# Editing a nanobody against a CAP domain-containing protein

The target, a CAP domain-containing protein from Amylibacter sp. SFDW26: MGCFFPSYADEVQDLTTLLNAERKAKGRKVLRVSDTLNVIAQKHAEDMVANGYFSHTGRDGSTLGKRMKRQGYKFCYAAENIASGQKTPEETMSSWRNSPGHNKNNLSRKSTEVGAGFAGQSMWVLVFGKPC

The starting nanobody: QVQLVESGGGLVQAGGSLRLSCAASGSISSNDIVGWYRQAPGKQRELVATIFGGGWTTYADSVKGRFTISRDNAKNTVYLQMNSLKPEDTAVYYCRHLRVINDGYTEYWGQGTQVTVSS

The two are predicted to dock like this:
């Protein structure tokens, strides 16, 4: 892709590509990128940027599960990684790799799908899911 | 273990300017998410401006174009430049640091500085 106008779609795609490369290297199945989980992740990234906070709990008090249900995603497994301050997908994956809780989510055998969000040039969200 | 001290408040006539400072003592990170909030008597505290670790900034609609948040990491200080002040900007202004760590965060608040804008 040769463009002068980078977009958040590029960062989102790169993040999930890097995630799946790490999963494959560790003997995990790659995760399918879900349009629904992308929407969920992107909305949360945007909410945190717009409202100046950093939490798995949304500004309205919503949990990840509630946000997923609002988008019609019926899940048997769900997890979320968030990061703030990293400027590239590579930095973000490295930070999560070096954090045991985040790395556990990245490599979980329970997930089958993933979505990513990126906002404010430094707010990153991965949402992991397994539909029922 | 982190203390935040706001300064730069005061009394100013409408149309005037003030620069607020939020100086941090103790261990802070350049990746902290820093917000300025304000609270007028009888009102809820509201977010005014945020600066993220990557330098991205956001503003409440009521202050866009008049207020500018900035950060000097070498001095562990975040500023709020307030121009074209209006009486409705009268409030106690607080800074808040979110220290982002791994799966969580720690939140620190300053004691606040009064801004009074007279007509």
């Amino acid at each position: 892709m040769g463009c002068f106008f980078p977009s958040y779609a590029d960062e989102v795609q790169d993040l999930t590509t890097l995630l799946n490369a790490e999963r494959k290297a560790k003997g995990r199945k790659v995760l399918r990128v879900s349009d629904t989980l992308n929407v969920i992740a992107q909305k949360h990234a945007e909410d945190m940027v717009a409202n100046g906070y950093f939490s798995h709990t949304g500004r309205d008090g919503s949990t990840l599960g509630k946000r997923m249900k609002r988008q019609g995603y019926k899940f048997c497994y769900a997890a979320e990684n968030i990061a703030s301050g990293q400027k590239t997908p590579e930095e973000t994956m490295s930070s999560w790799r070096n954090s045991p809780g985040h790395n556990k989510n990245n490599l979980s055998r329970k997930s089958t799908e993933v979505g990513a969000g990126f906002a404010g040039q430094s707010m990153w969200v991965l949402v992991f899911g397994k539909p029922c | 273990q982190v203390q935040l001290v706001e300064s730069g408040g005061g009394l100013v006539q409408a149309g005037g300017s003030l620069r607020l400072s939020c100086a941090a003592s103790g261990s802070i990170s350049s990746n902290d998410i820093v917000g300025w909030y304000r609270q007028a008597p009888g009102k809820q505290r509201e977010l005014v401006a945020t600066i993220f670790g990557g330098g991205w900034t956001t503003y409440a609609d009521s202050v866009k174009g008049r207020f500018t948040i900035s950060r000097d990491n070498a001095k562990n200080t975040v500023y709020l430049q307030m121009n074209s002040l209006k009486p409705e900007d009268t409030a106690v202004y607080y800074c808040r640091h979110l220290r982002v760590i791994n799966d969580g965060y720690t939140e620190y608040w300053g004691q606040g500085t009064q801004v009074t804008v007279s007509s």

The site consists largely of loops. Binder I33, L98, V100 and Y105 gather around target F54, while CDR2 meets target V49, G120, Q121 and M123, and the CDR3 tip reaches target H102.

Numbering is sequential along each chain, and the parent is the best design so far. Every structure and binding outcome here is computed, not measured.

## L98V and N102K

Where does this mutant land relative to the parent? Far below it in predicted binding.

In the parent's CDR3, L98 rests against target Y53 and F54, and the N102 backbone hydrogen-bonds to target H102. The mutant cannot be placed reliably on the target. Valine's shorter reach or lysine's positive charge could be responsible.

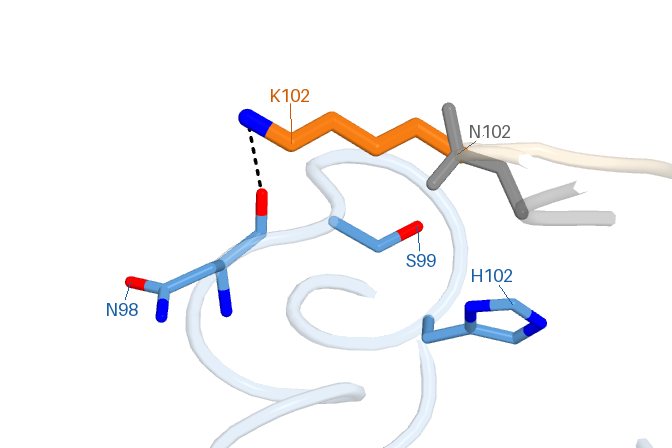
N102K beside target N98, S99 and H102, with the old side chain gray, the new one orange and target residues blue. Throughout, dashed lines are the polar contacts of just the one model drawn; the text follows the consensus of the predictions, so the two can differ.

## D103T

Is D103T predicted to improve on the parent? No, it is a step backward.

D103 in CDR3 both touches and hydrogen-bonds to target H102. With threonine, no dependable binding arrangement emerges. A neutral, branched side chain may be a poorer partner for histidine than a carboxylate is.

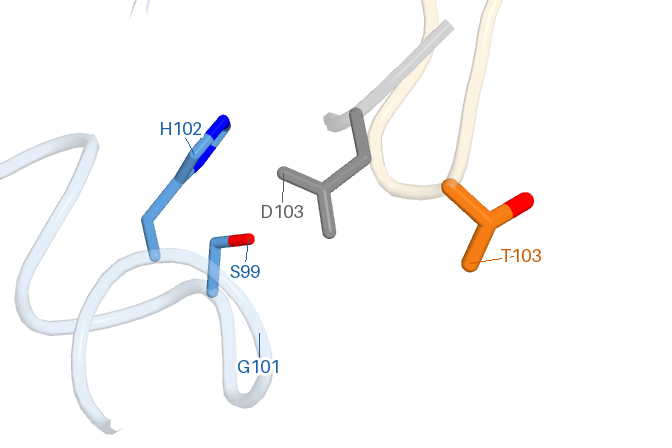
D103T laid onto the parent's pose, near target S99, G101 and H102.

## N102D

What is the expected effect of N102D? It should enhance binding, and the mutant becomes the parent.

This CDR3 position trades its backbone hydrogen bond to target H102 for a hydrogen bond to target S99. Aspartate keeps asparagine's size and is a good acceptor for a serine hydroxyl, which may outweigh binder L98 losing contact with target F54.

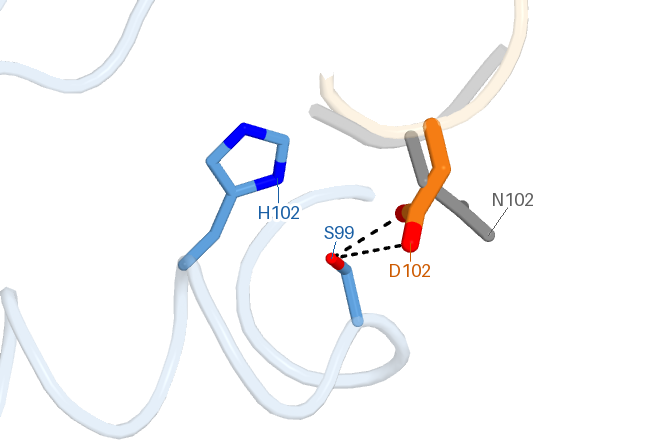
N102D with target S99 and H102.

## I33V

Which direction does predicted binding move with I33V? Sharply downward.

I33 in CDR1 lies against target F54, whereas the mutant's placement is uncertain. Valine is one carbon smaller, and this parent may rely on that extra reach toward the aromatic ring.

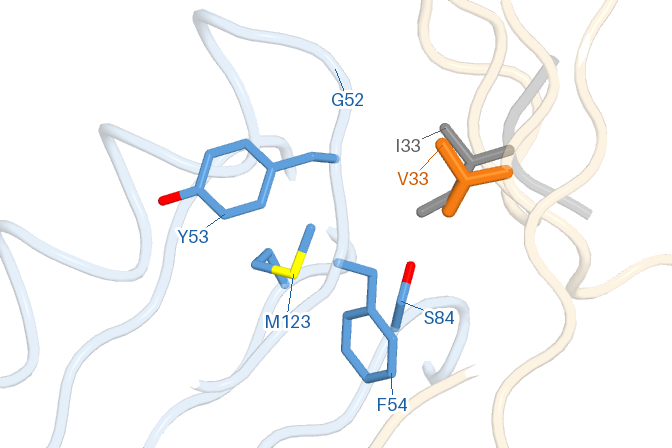
I33V among target G52, Y53, F54, S84 and M123.

## G53P

Does G53P improve modelled binding? Yes, and the edit is carried forward.

G53 in CDR2 has no consistent partner. Proline sits against target G85, and its backbone hydrogen-bonds to target S122. Binder W56 also gains target P6, while binder I33 loses its packing with target F54. The ring plausibly helps by adding surface and stiffening the loop.

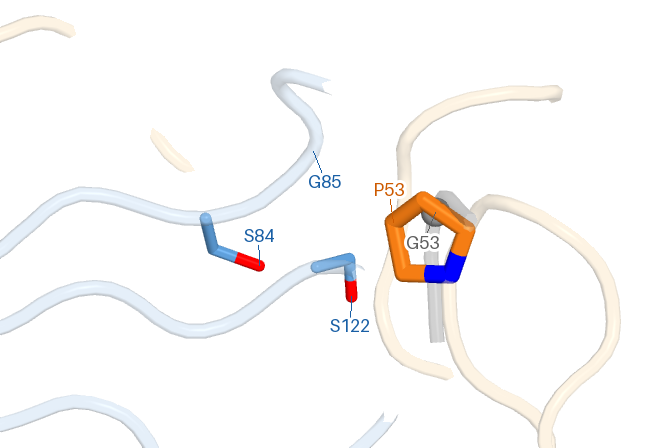
G53P near target S84, G85 and S122.

## W56V

If we swap in W56V, does the binder hold on any differently? Yes, its predicted hold weakens.

W56 in CDR2 spans target F4, P6, G120 and Q121. Valine retains only G120 and Q121, apparently being too small to cover the same surface as the indole.

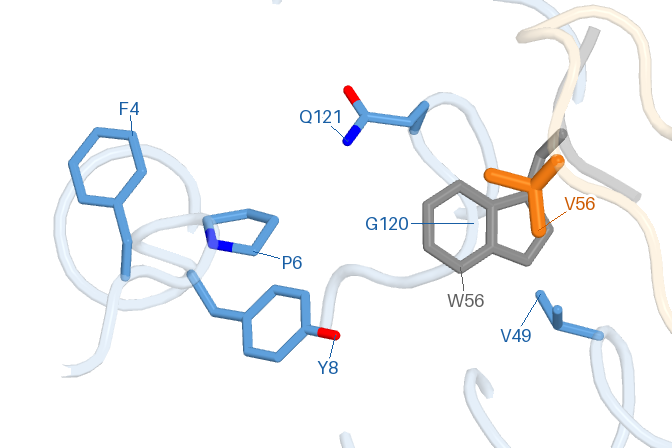
W56V with target F4, P6, G120 and Q121.

## D102E

Where does D102E land in predicted binding? Far below the parent.

Binder D102 hydrogen-bonds to target S99, but the glutamate mutant finds no convincing fit. Since the charge is unchanged, the extra methylene probably misplaces the carboxylate.

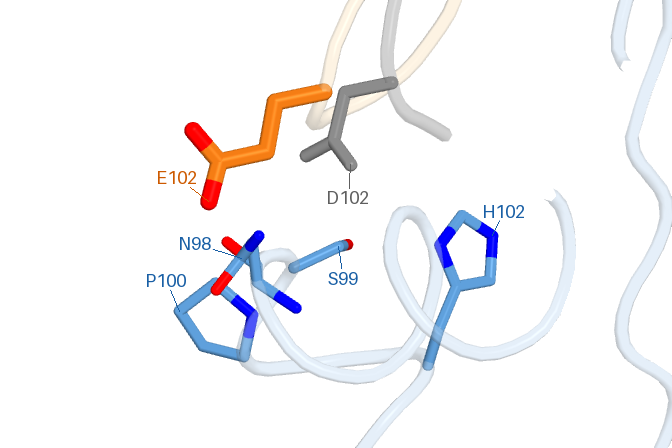
D102E near target N98, S99, P100 and H102.

## Y59T and L98D

Is this pair a predicted improvement? No, it is a large step backward.

Y59 in CDR2 only grazes target M1 and G2, while L98 in CDR3 leans on target Y53. The mutant complex is too uncertain to interpret. Putting a charge against an aromatic ring is the likelier problem, though neither edit is tested alone.

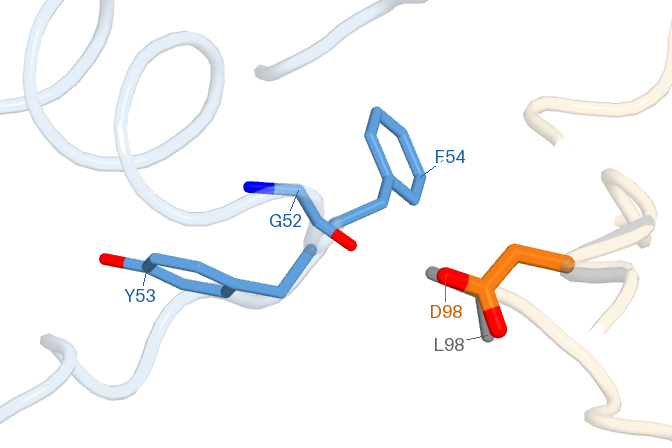
L98D laid onto the parent's pose, beside target G52, Y53 and F54.

## F52R

What should F52R do to binding? It is expected to diminish it greatly.

F52 in CDR2 meets the hydrophobic side chains of target V49 and M123. Arginine leaves the binder without a reliable placement, plausibly because this patch cannot compensate for burying a charge.

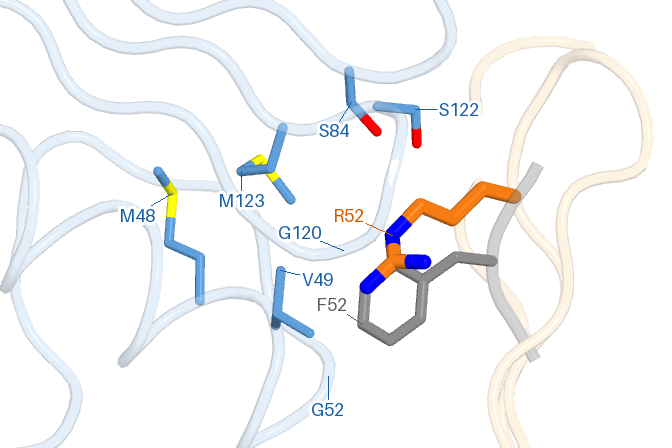
F52R among target M48, V49, G52 and M123.

## T58Y

Which way does computed binding move with T58Y? Steeply downward.

T58 in CDR2 sits against target V49, and with tyrosine no clear binding mode remains. The large ring may not fit where the compact threonine does.

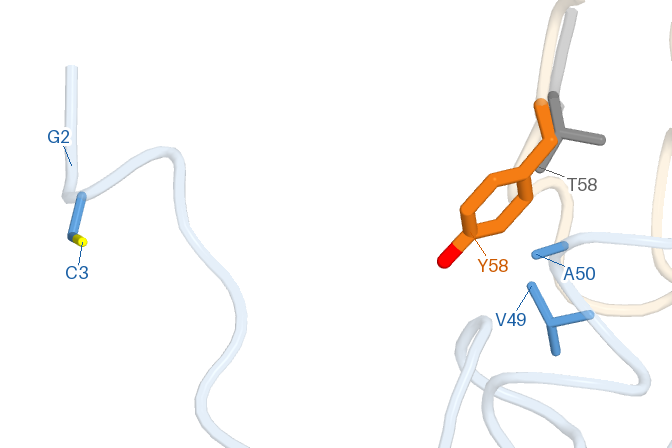
T58Y near target G2, C3, V49 and A50.

## P53E and Y105F

Do these edits improve binding? No, they are predicted to make it far worse.

Binder P53 touches target G85 and makes a backbone hydrogen bond to target S122, while binder Y105 meets target F54. Neither replacement keeps a consistent contact.

The binder shifts: its F52 trades target V49 for G52, and its W56 leaves target P6 and Q121. New contacts, including binder I33 with target Y53 and a hydrogen bond from binder W56 to target S84, evidently do not compensate. Losing either the proline ring or the tyrosine hydroxyl could be the cause.

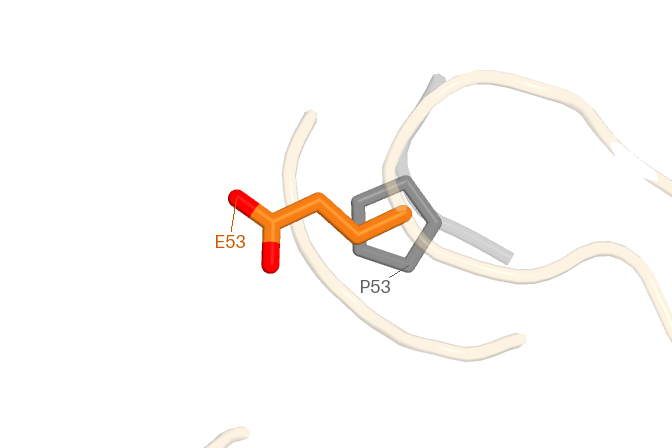
P53E with the parent laid onto the new pose and no target residue close enough to draw.

## D103E

With D103E swapped in, does the binder's grip change? Yes, it is predicted to loosen.

In this parent, D103 rests on target H102. Glutamate instead hydrogen-bonds to the backbone of target G101, and binder W56 loses target P6. The longer side chain's new bond seems to be worth less than the packing given up.

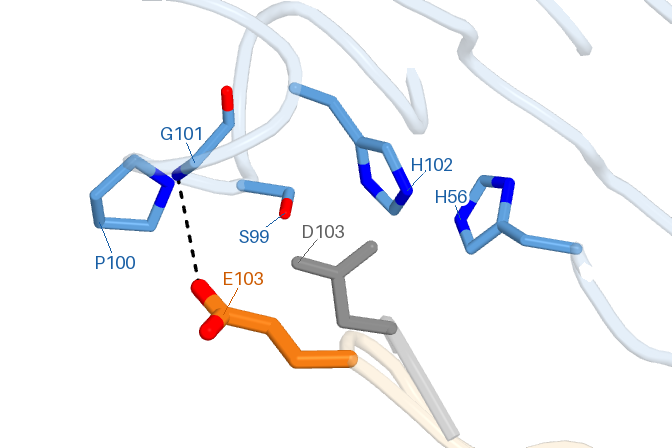
D103E near target S99, P100, G101 and H102.

## I33V and T58N

Where does this mutant land relative to the parent? Far above it in predicted binding, and both edits are kept.

By now binder I33 only brushes the target, whereas V33 settles against target Y53. Binder N58 keeps threonine's contact with target V49. The whole binder shifts, and its F52 adds target M48 and G52. Binder P53 gains target F54 while giving up target G85 and the bond to target S122, and binder W56 loses target P6.

The gain may come from seating CDR2 more snugly on the hydrophobic patch. I33V alone does badly in an earlier parent, so its effect may depend on binder P53, N58 or both. Neither edit can take the credit separately.

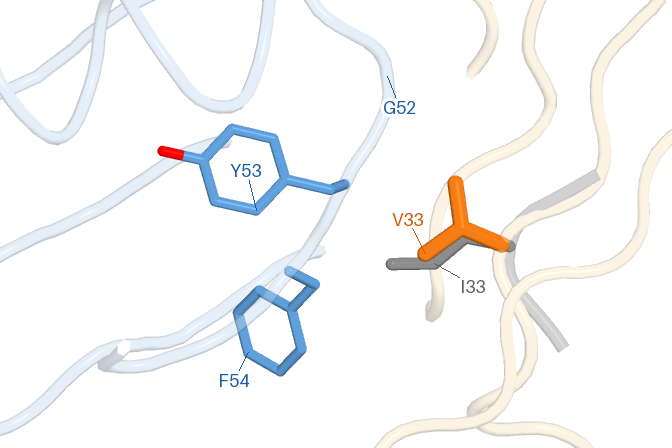
I33V with the parent laid onto the new pose, beside target G52, Y53 and F54.

## R96Y

Is R96Y predicted to be an improvement? No, it is a major setback.

R96 in CDR3 hydrogen-bonds to the backbone of target G52. The mutant has no trustworthy docking arrangement, perhaps because a rigid tyrosine cannot reach that carbonyl as a long, flexible arginine can.

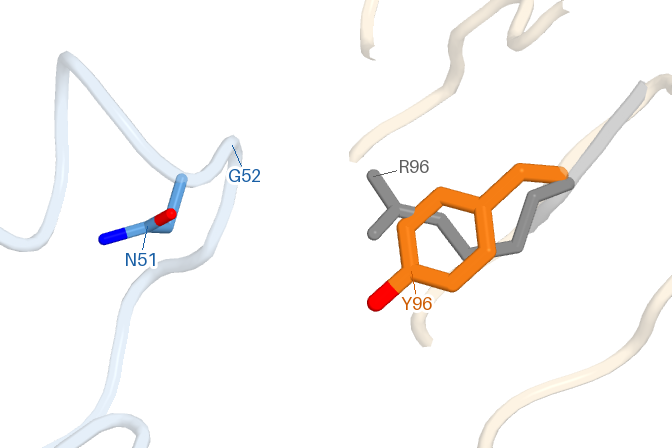
R96Y laid onto the parent's pose, near target N51 and G52.

## T57N and L98D

What effect is expected from this pair? Greatly diminished binding.

T57 in CDR2 makes a backbone hydrogen bond to target Q121, and binder L98 contacts target Y53. Where the mutant sits is unclear. Asparagine could in principle keep a backbone bond, and both mutants containing L98D fare badly, so suspicion falls on the aspartate without proof.

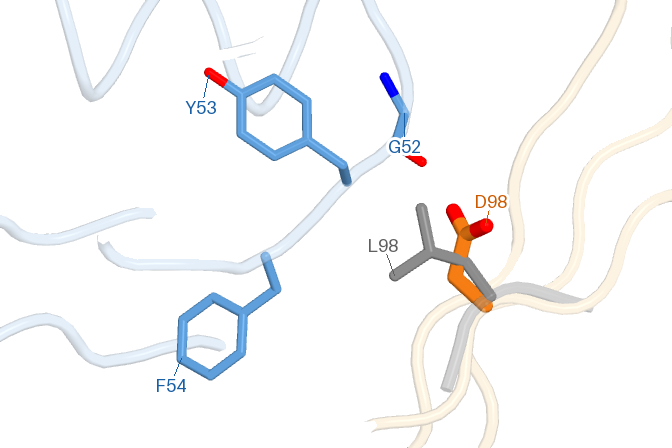
L98D laid onto the parent's pose, with target G52, Y53 and F54.

## W56Y

Does W56Y improve predicted binding? No, it makes it much worse.

Binder W56 now covers target V49 and G120 through M123, and hydrogen-bonds to target S84. The tyrosine mutant yields no credible complex. As with valine, the smaller side chain probably cannot reproduce the indole's broad fit.

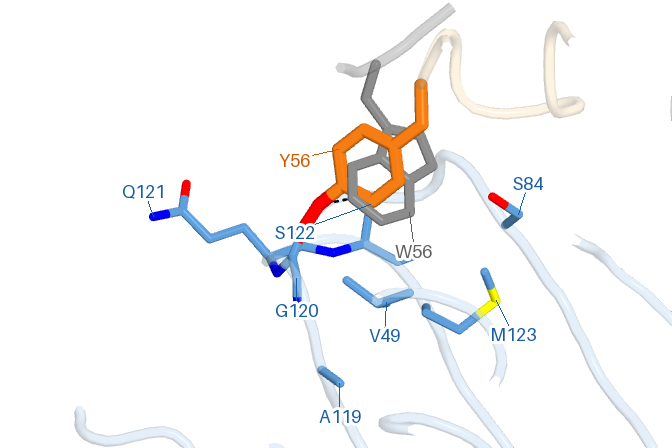
W56Y among target V49, S84, G120, Q121, S122 and M123.

## The final design and what the target wants

The best design carries I33V, G53P, T58N and N102D: QVQLVESGGGLVQAGGSLRLSCAASGSISSNDVVGWYRQAPGKQRELVATIFPGGWTNYADSVKGRFTISRDNAKNTVYLQMNSLKPEDTAVYYCRHLRVIDDGYTEYWGQGTQVTVSS

It is predicted to bind far better than the start, with a confidently modelled interface.

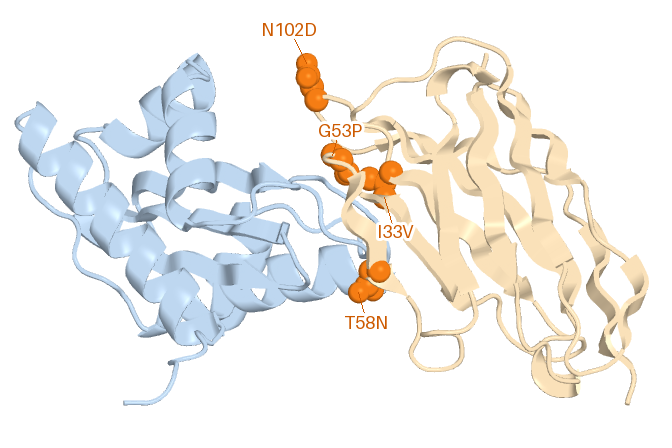
The final complex, with the target pale blue, the binder pale orange and side chains that differ from the start as orange spheres.

The predictions favor an interface centered on CDR2. Binder F52 supplies a hydrophobic ring for target M48, V49 and M123, and binder W56 spreads an indole across target G120 through M123. Proline suits binder position 53, beside target F54 and S84. In that setting, the compact pair V33 and N58 is favored against target Y53 and V49.

In CDR3, the predictions favor arginine at 96 for the backbone of target G52 and probably leucine at 98 for target Y53. Binder V100 and Y105 cover the same target loop. Aspartate fares best among the residues tried at binder 102 and 103, although neither keeps a steady contact in the final model.

The predictions argue against charges on the hydrophobic contacts, smaller side chains at binder 56, a bulky ring at 58 or 96, and lengthening either aspartate to glutamate.